# Side-chain recognition in a minibinder for a Claviceps Cyanovirin-N domain-containing protein

The target was a Cyanovirin-N domain-containing protein from Claviceps.

Target sequence: MHALSLLALLLPFVAADKHRQCDCMSWTQKSGWIHNPDLTHWVCHVYYKEVHYQSRFDKDTGRCVVDGDWKIKGQDWEDACVREGQAGYLLLDDQGNHADLKSYKVDAATGDCKY

Starting minibinder sequence: SKEELKKELQKLYKEVKKEAQKALKTGDFKAYIKWLKEKAKKASKKVKKLLEAYIKILEEAAKEAKSPADYKYLVKREYLRFLVEILQEIQKLN

Folding the sequences together gives this model.
Amino acid sequence: MHALSLLALLLPFVAADKHRQCDCMSWTQKSGWIHNPDLTHWVCHVYYKEVHYQSRFDKDTGRCVVDGDWKIKGQDWEDACVREGQAGYLLLDDQGNHADLKSYKVDAATGDCKY
Amino acid sequence: SKEELKKELQKLYKEVKKEAQKALKTGDFKAYIKWLKEKAKKASKKVKKLLEAYIKILEEAAKEAKSPADYKYLVKREYLRFLVEILQEIQKLN
């Protein structure tokens, strides 16, 4: 019996695939890796609200938050950050309308989720 | 003229916003695409080109969509992009 058996029990709990809050991180040559609340808002409002219904963007934390019993699948969230960030996204106002006349792109993205 | 095209684009922006939001609430995307096609038939040459490209995107999205909810997402994504494209065209005329 190895001490690693106790660590293995902790790893499934820490690495849970289902989450209540997520944001997108993105990379460009100018910015490096940053938390990207604008991309997060886009993914949350445009993708998740229509597909899963119970998500909302929390402007104070810059995260997409789920209400109720449904949880964000981390891989799906990461895939959406990559897809939307590389394809191009819009800045959104508080009402979910476009906030300016620009389309924004990033070179890379990842998901950053927590329970 | 520039003024006529600008007014046509401003009207289109308002109408697309209204009709897209209606389609997203009702789920009647066939009616939305039909309405866009009728607008394209009556539009000036430049606006018709914009509308036809947009319609093509929505029809290709219908083939790619994995479910009705997925198509709703694709329509919402593309409608917001199209609204910004219309405003960019208006800006070019200023």

All structures and outcomes here are computed rather than measured, with a model's score for the interface serving as a prediction of binding.

## 1. K76->A

K76, on the binder's fourth helix, lay against target H45, V46 and E50, forming hydrogen bonds with H45 and a salt bridge with E50. The alanine variant was inferior by the score, and the starting design remained the reference.

A76 touched only E50. Nearby, binder K72 lost its own salt bridge to E50, and binder Y73 its hydrogen bond to target R83. A few new contacts elsewhere apparently could not make up for a side chain too short to span this patch.

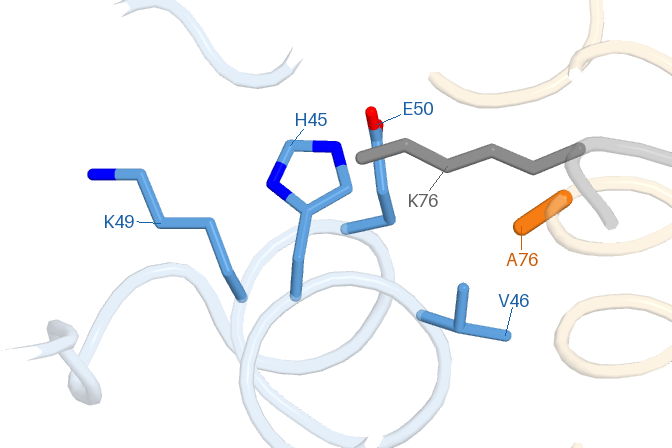
K76->A beside target H45, V46 and E50, with the old side chain in gray, the new one in orange and target residues in blue. Throughout, dashed lines are the polar contacts of just the one model drawn; the text follows the consensus of the predictions, so the two can differ.

## 2. L80->F

One turn along the helix, binder L80 rested on target W42. Phenylalanine scored as inferior and was not kept.

The ring reached target H45, V46, L92 and N97 as well as W42, so wider contact did not mean a better fit. Leucine's size and shape may suit this space more closely.

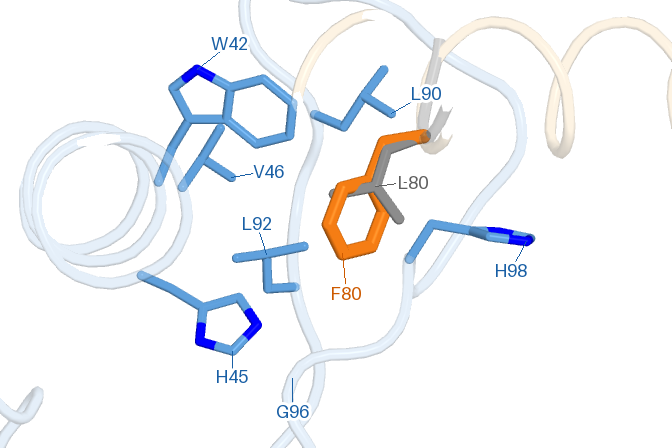
L80->F among target W42, H45, V46 and L92.

## 3. R81->F

Binder R81 donated a hydrogen bond to the backbone of G88, in a target loop. With phenylalanine in its place, the design was superior by the score and became the reference.

F81 gave up that bond and settled against target W42, Y89 and L90, while binder R77 lost touch with target V46. Covering this aromatic and aliphatic patch with a nonpolar ring was probably worth more than a hydrogen bond for which water competes.

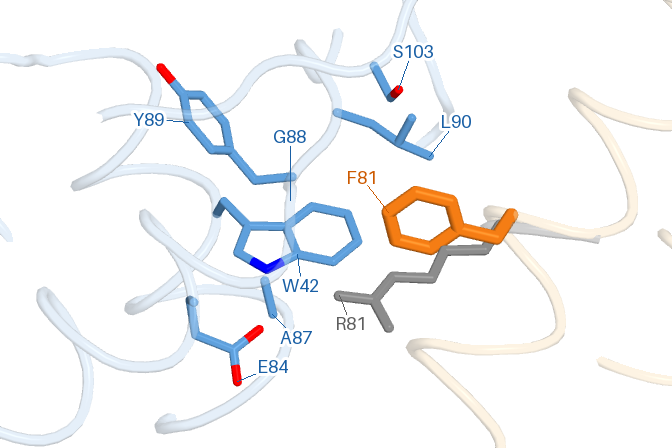
R81->F near target W42, G88, Y89 and L90.

## 4. F81->I

Isoleucine next replaced the binder ring lying on target W42, Y89 and L90. The score placed this variant as inferior, and F81 stayed.

I81 only grazed W42 and L90, although binder R77 regained target V46. Hydrophobicity alone seemed insufficient, since the short, branched side chain left much of the patch uncovered.

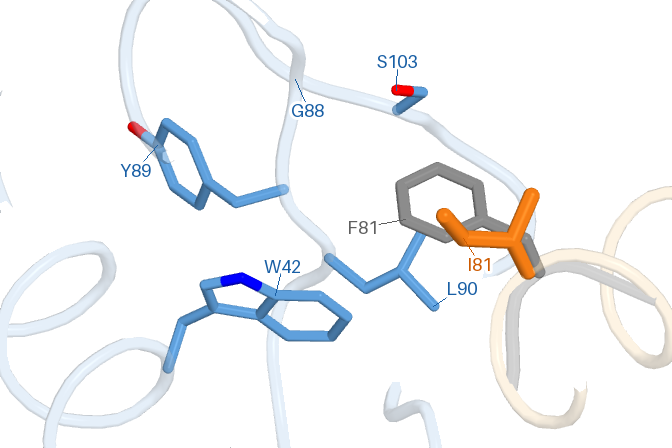
F81->I facing target W42, Y89 and L90.

## 5. I90->V

Binder I90, near the end of the fourth helix, had no lasting contact with the target. Shortening it to valine gave a superior score, and the mutation was carried forward.

V90 made no steady contact either, so the contacts do not explain the gain.

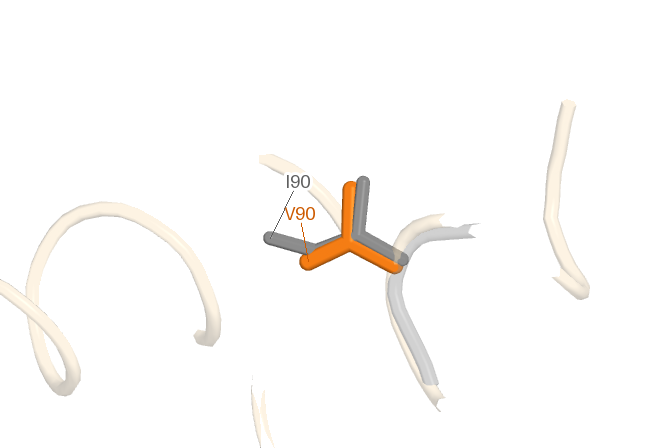
I90->V, with no target residue near enough to be drawn.

## 6. L83->F

In the reference, binder L83 brushed target H98. Phenylalanine here was far inferior by the score and was discarded.

F83 touched H98 just as lightly, but binder Y13 no longer lay against that histidine, and binder R77 came off target W42. The larger ring probably unsettled its neighbours without adding useful contact of its own.

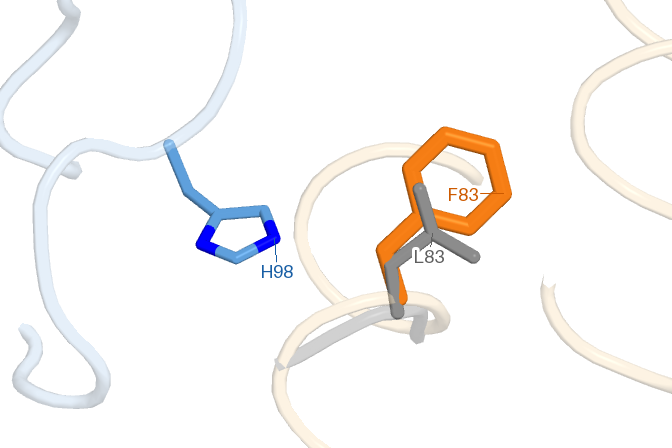
L83->F next to target H98.

## 7. Y73->I

Binder Y73 lay against target V46, Y47 and E84 and hydrogen-bonded to target R83 and E84. The isoleucine variant proved far inferior, leaving the reference unchanged.

The binder shifted on the target, and I73 retained only Y47. Binder R77 also lost both its contact with W42 and its salt bridge to E84. Tyrosine's combination of a broad ring and a polar tip likely helped hold the helix in position.

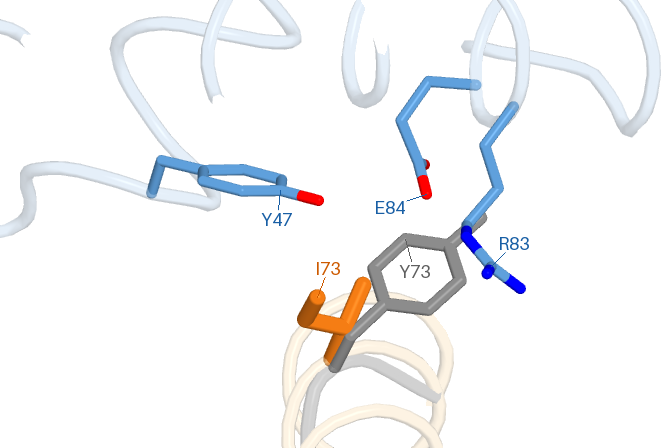
Y73->I near target Y47, R83 and E84, with the old binder laid onto the new pose.

## 8. K22->E/K76->H

This step changed binder K22, which sat on the first helix without steady target contact, and K76, which spanned target H45, V46 and E50. By the score the pair was superior, and both mutations entered the reference.

E22 likewise had no steady contact. H76 still lay against all three target residues, with a hydrogen bond to E50 in place of the salt bridge and the bonds to H45. Unlike alanine, histidine preserved coverage and a polar link, with a less flexible side chain. That may have helped, but neither mutation was tested alone.

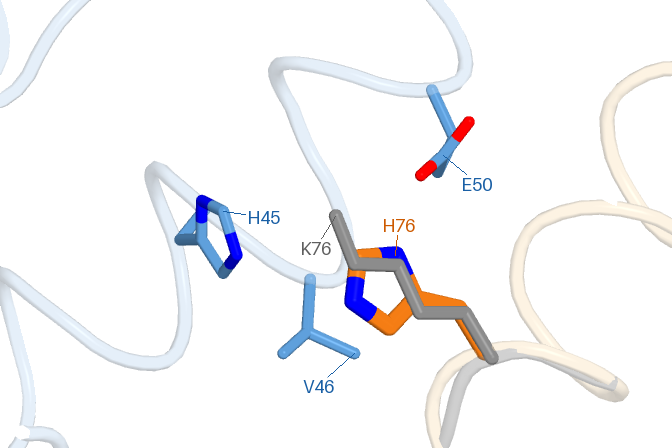
K76->H against target H45, V46 and E50.

## 9. F81->L

Leucine was tried in place of binder F81, which still covered target W42, Y89 and L90. The result was inferior by the score, so phenylalanine was retained.

L81 reached only L90. Together with the isoleucine result, this suggested that the flat breadth of a ring was needed to engage the two target aromatics as well.

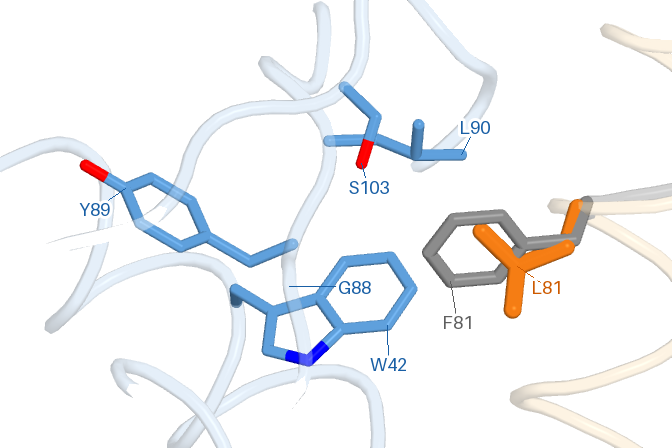
F81->L opposite target W42, Y89 and L90.

## 10. L80->W

Binder L80, resting on target W42, was exchanged for tryptophan. This design scored as far inferior and was set aside.

W80 kept W42 and extended to target G96, N97 and H98. Meanwhile, binder Y13 and L83 lost their contacts with H98, and binder H76 lost target H45. The indole seemed to crowd out surrounding interactions, a more severe result than with the smaller phenylalanine.

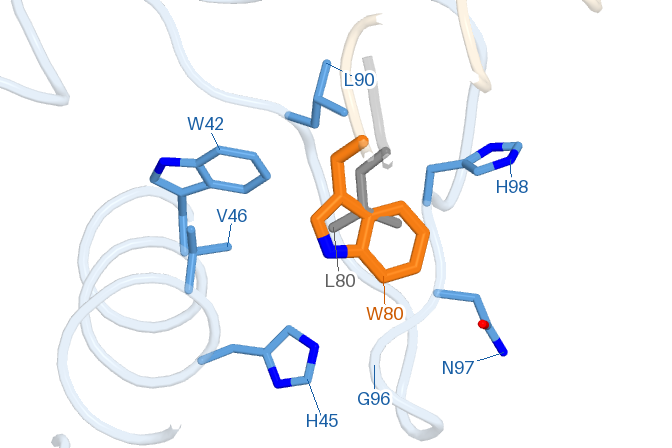
L80->W among target W42, G96, N97 and H98.

## 11. R77->Q/F81->V

Binder R77 touched target W42, formed a salt bridge with E84 and hydrogen-bonded to the G88 backbone, while F81 covered W42, Y89 and L90. Replacing them with glutamine and valine produced a far inferior score, and neither mutation was kept.

The model could not place this binder reliably, so no new contacts could be assigned. Losing the charge and losing the ring were both plausible causes, and this step could not separate them.

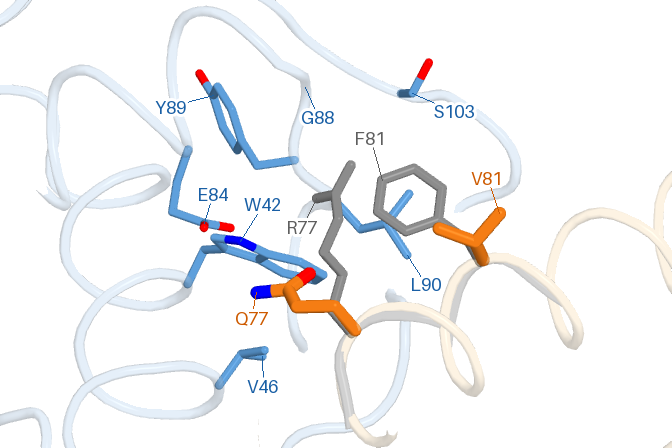
R77->Q/F81->V near target W42, E84, G88, Y89 and L90, with the variant laid onto the reference pose.

## 12. R77->F

Here only binder R77 changed, the residue linking target W42, E84 and G88. Phenylalanine was far inferior by the score, and the reference stood.

No dependable arrangement of the complex emerged. A ring could in principle lie against W42, but it could neither pair with the E84 carboxylate nor donate a hydrogen bond to the loop, which probably accounted for the drop.

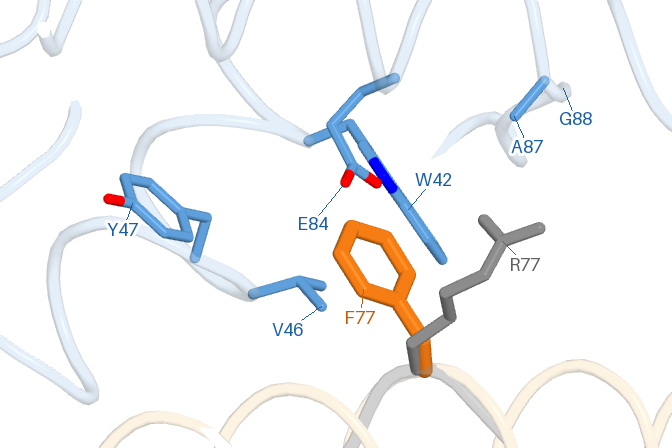
R77->F near target W42, E84 and G88, with the variant laid onto the reference pose.

## 13. A69->I/R77->M

Binder A69, in light contact with target E50 and V51, became isoleucine, and R77, the partner of W42, E84 and G88, became methionine. The combination scored as far inferior and was dropped.

The binder's position was again uncertain. Methionine offers a long, flexible chain without arginine's charge or hydrogen-bond donors, but added bulk at position 69 might also have contributed.

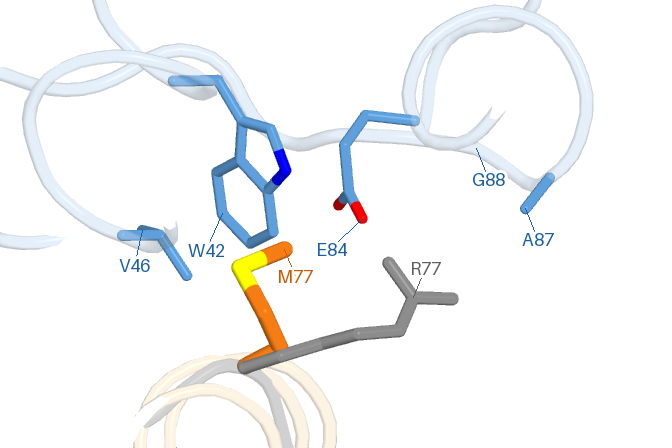
R77->M near target W42, E84 and G88, with the variant laid onto the reference pose.

## 14. Y73->D/F81->Y

Two binder aromatics changed together: Y73, which met target V46, Y47, R83 and E84, and F81, which lay on W42, Y89 and L90. The score was far inferior, and both original residues stayed.

The prediction yielded no trustworthy pose. Aspartate removed a ring and would bring negative charge toward E84, making it the likelier cause. The effect of tyrosine's extra hydroxyl at position 81 remained unknown.

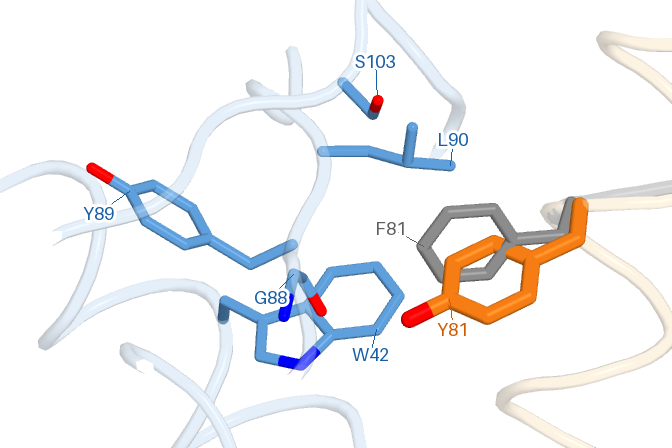
F81->Y near target W42, Y89 and L90, with the variant laid onto the reference pose.

## 15. K30->E/F81->R

Binder K30, on the second helix, had no steady target contact. It became glutamate, while F81, on the W42, Y89 and L90 patch, reverted to arginine. This pair was inferior by the score and was not adopted.

E30 made no lasting contact, and R81 recovered its hydrogen bond to the target G88 backbone. Binder R77 lost its links to G88 and E84, and Y73 its bond to target R83. The two arginines may have competed for the loop. The outcome agreed with step 3, although a contribution from E30 could not be excluded.

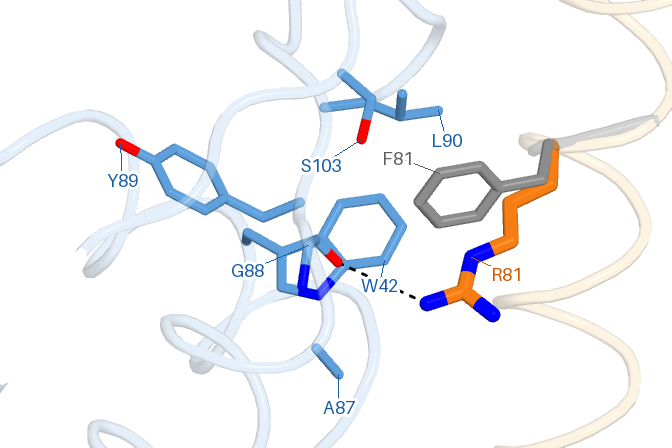
F81->R beside target W42, G88, Y89 and L90.

## 16. Y73->L

Leucine replaced binder Y73, with its contacts to target V46 and Y47 and hydrogen bonds to R83 and E84. The variant came out inferior, and tyrosine remained.

L73 touched only Y47, and binder L83 lost contact with target H98. The penalty was milder than that of isoleucine in an earlier reference, perhaps because leucine suits a helix better. Neither could reproduce tyrosine's hydrogen bonds.

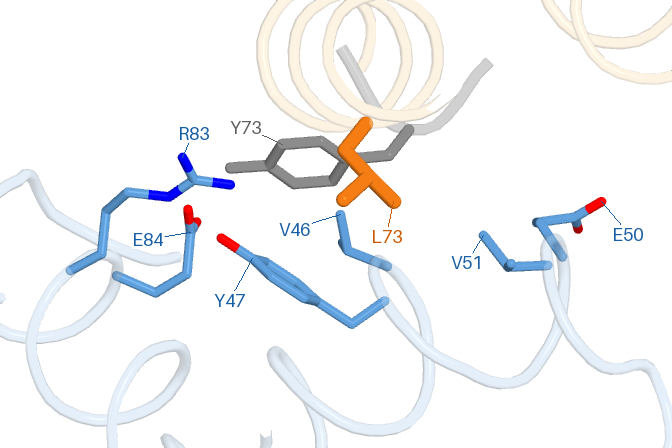
Y73->L near target V46, Y47, R83 and E84.

## 17. L80->V

Binder L80, against target W42, was shortened to valine. By the score this was far inferior, and the reference was unchanged.

The model found no convincing placement. Valine may have been too short to reach W42, and its branching near the backbone is less favorable in a helix. Since larger residues also fared worse, the site appeared to select closely for size and shape.

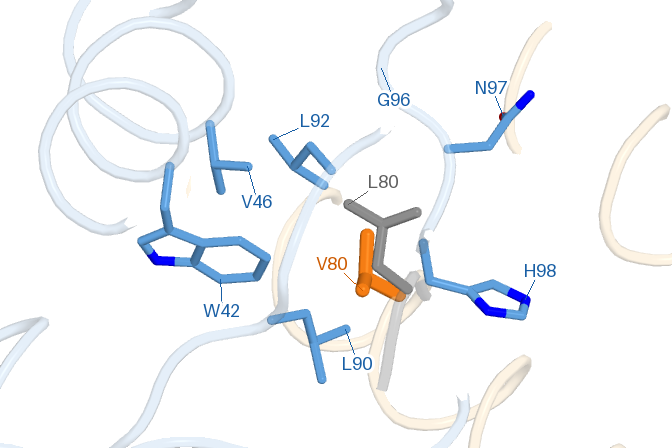
L80->V near target W42, V46 and L90, with the variant laid onto the reference pose.

## 18. R77->M

Methionine was introduced on its own at binder R77, which contacted target W42, E84 and G88. The design was far inferior by the score, so arginine was kept.

Once more there was no reliable pose, showing that this mutation could cause such a drop without A69->I. Every replacement tried for R77 was uncharged, and each variant lost a defined pose, pointing to the importance of its guanidinium group.

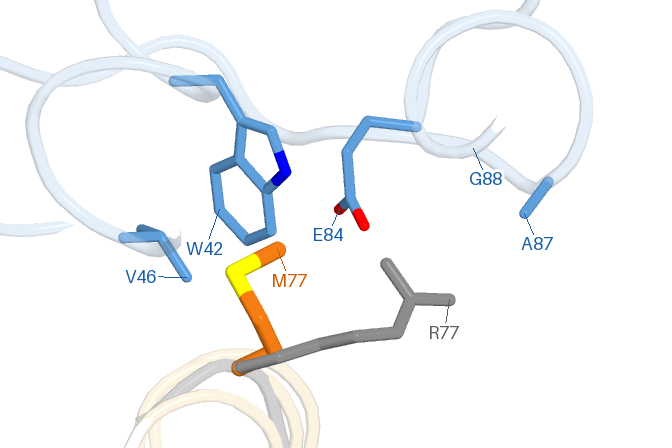
R77->M beside target W42, E84 and G88, with the variant laid onto the reference pose.

## The final design and what the target favors

The best design was the reference established in step 8, carrying K22->E/K76->H/R81->F/I90->V. It was far superior to the start by the score, and its interface was predicted with confidence.

Final sequence: SKEELKKELQKLYKEVKKEAQEALKTGDFKAYIKWLKEKAKKASKKVKKLLEAYIKILEEAAKEAKSPADYKYLVHREYLFFLVEILQEVQKLN

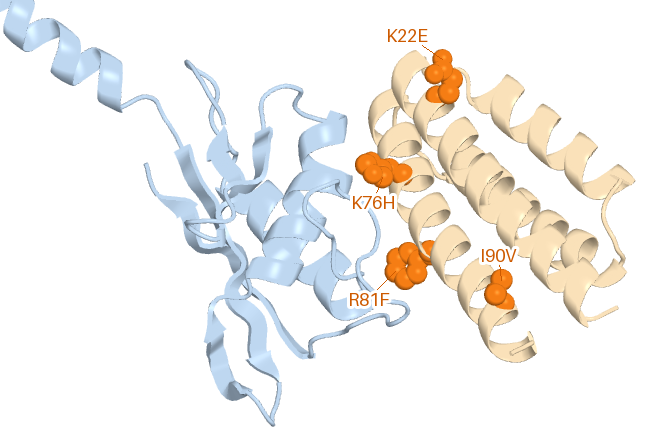
The final complex, with the target in pale blue, the binder in pale orange and the side chains that differ from the start as orange spheres.

The predictions favored a binder whose fourth helix joined polar anchors to closely fitted hydrophobic contacts. Arginine at 77 bridged target E84, W42 and the G88 backbone. Tyrosine at 73 covered target V46 and Y47 while bonding to R83 and E84. Leucine at 80 fitted against W42, and phenylalanine at 81 spread over W42, Y89 and L90. Position 76 suited a polar side chain able to span target H45, V46 and E50, such as histidine or lysine.

Around this core, binder K72 paired with target E50, and binder Y13 and L83 met H98. Binder V84, L87, Q88 and Q91 gathered around target L101. Of these supporting positions, only 83 was varied.

The predictions argued against uncharged residues at 77, aliphatic replacements at 73 or 81, a return to arginine at 81, alanine at 76, valine at 80, and aromatic bulk at 80 or 83. Added contact was favored where it covered an available patch and left the anchoring interactions intact.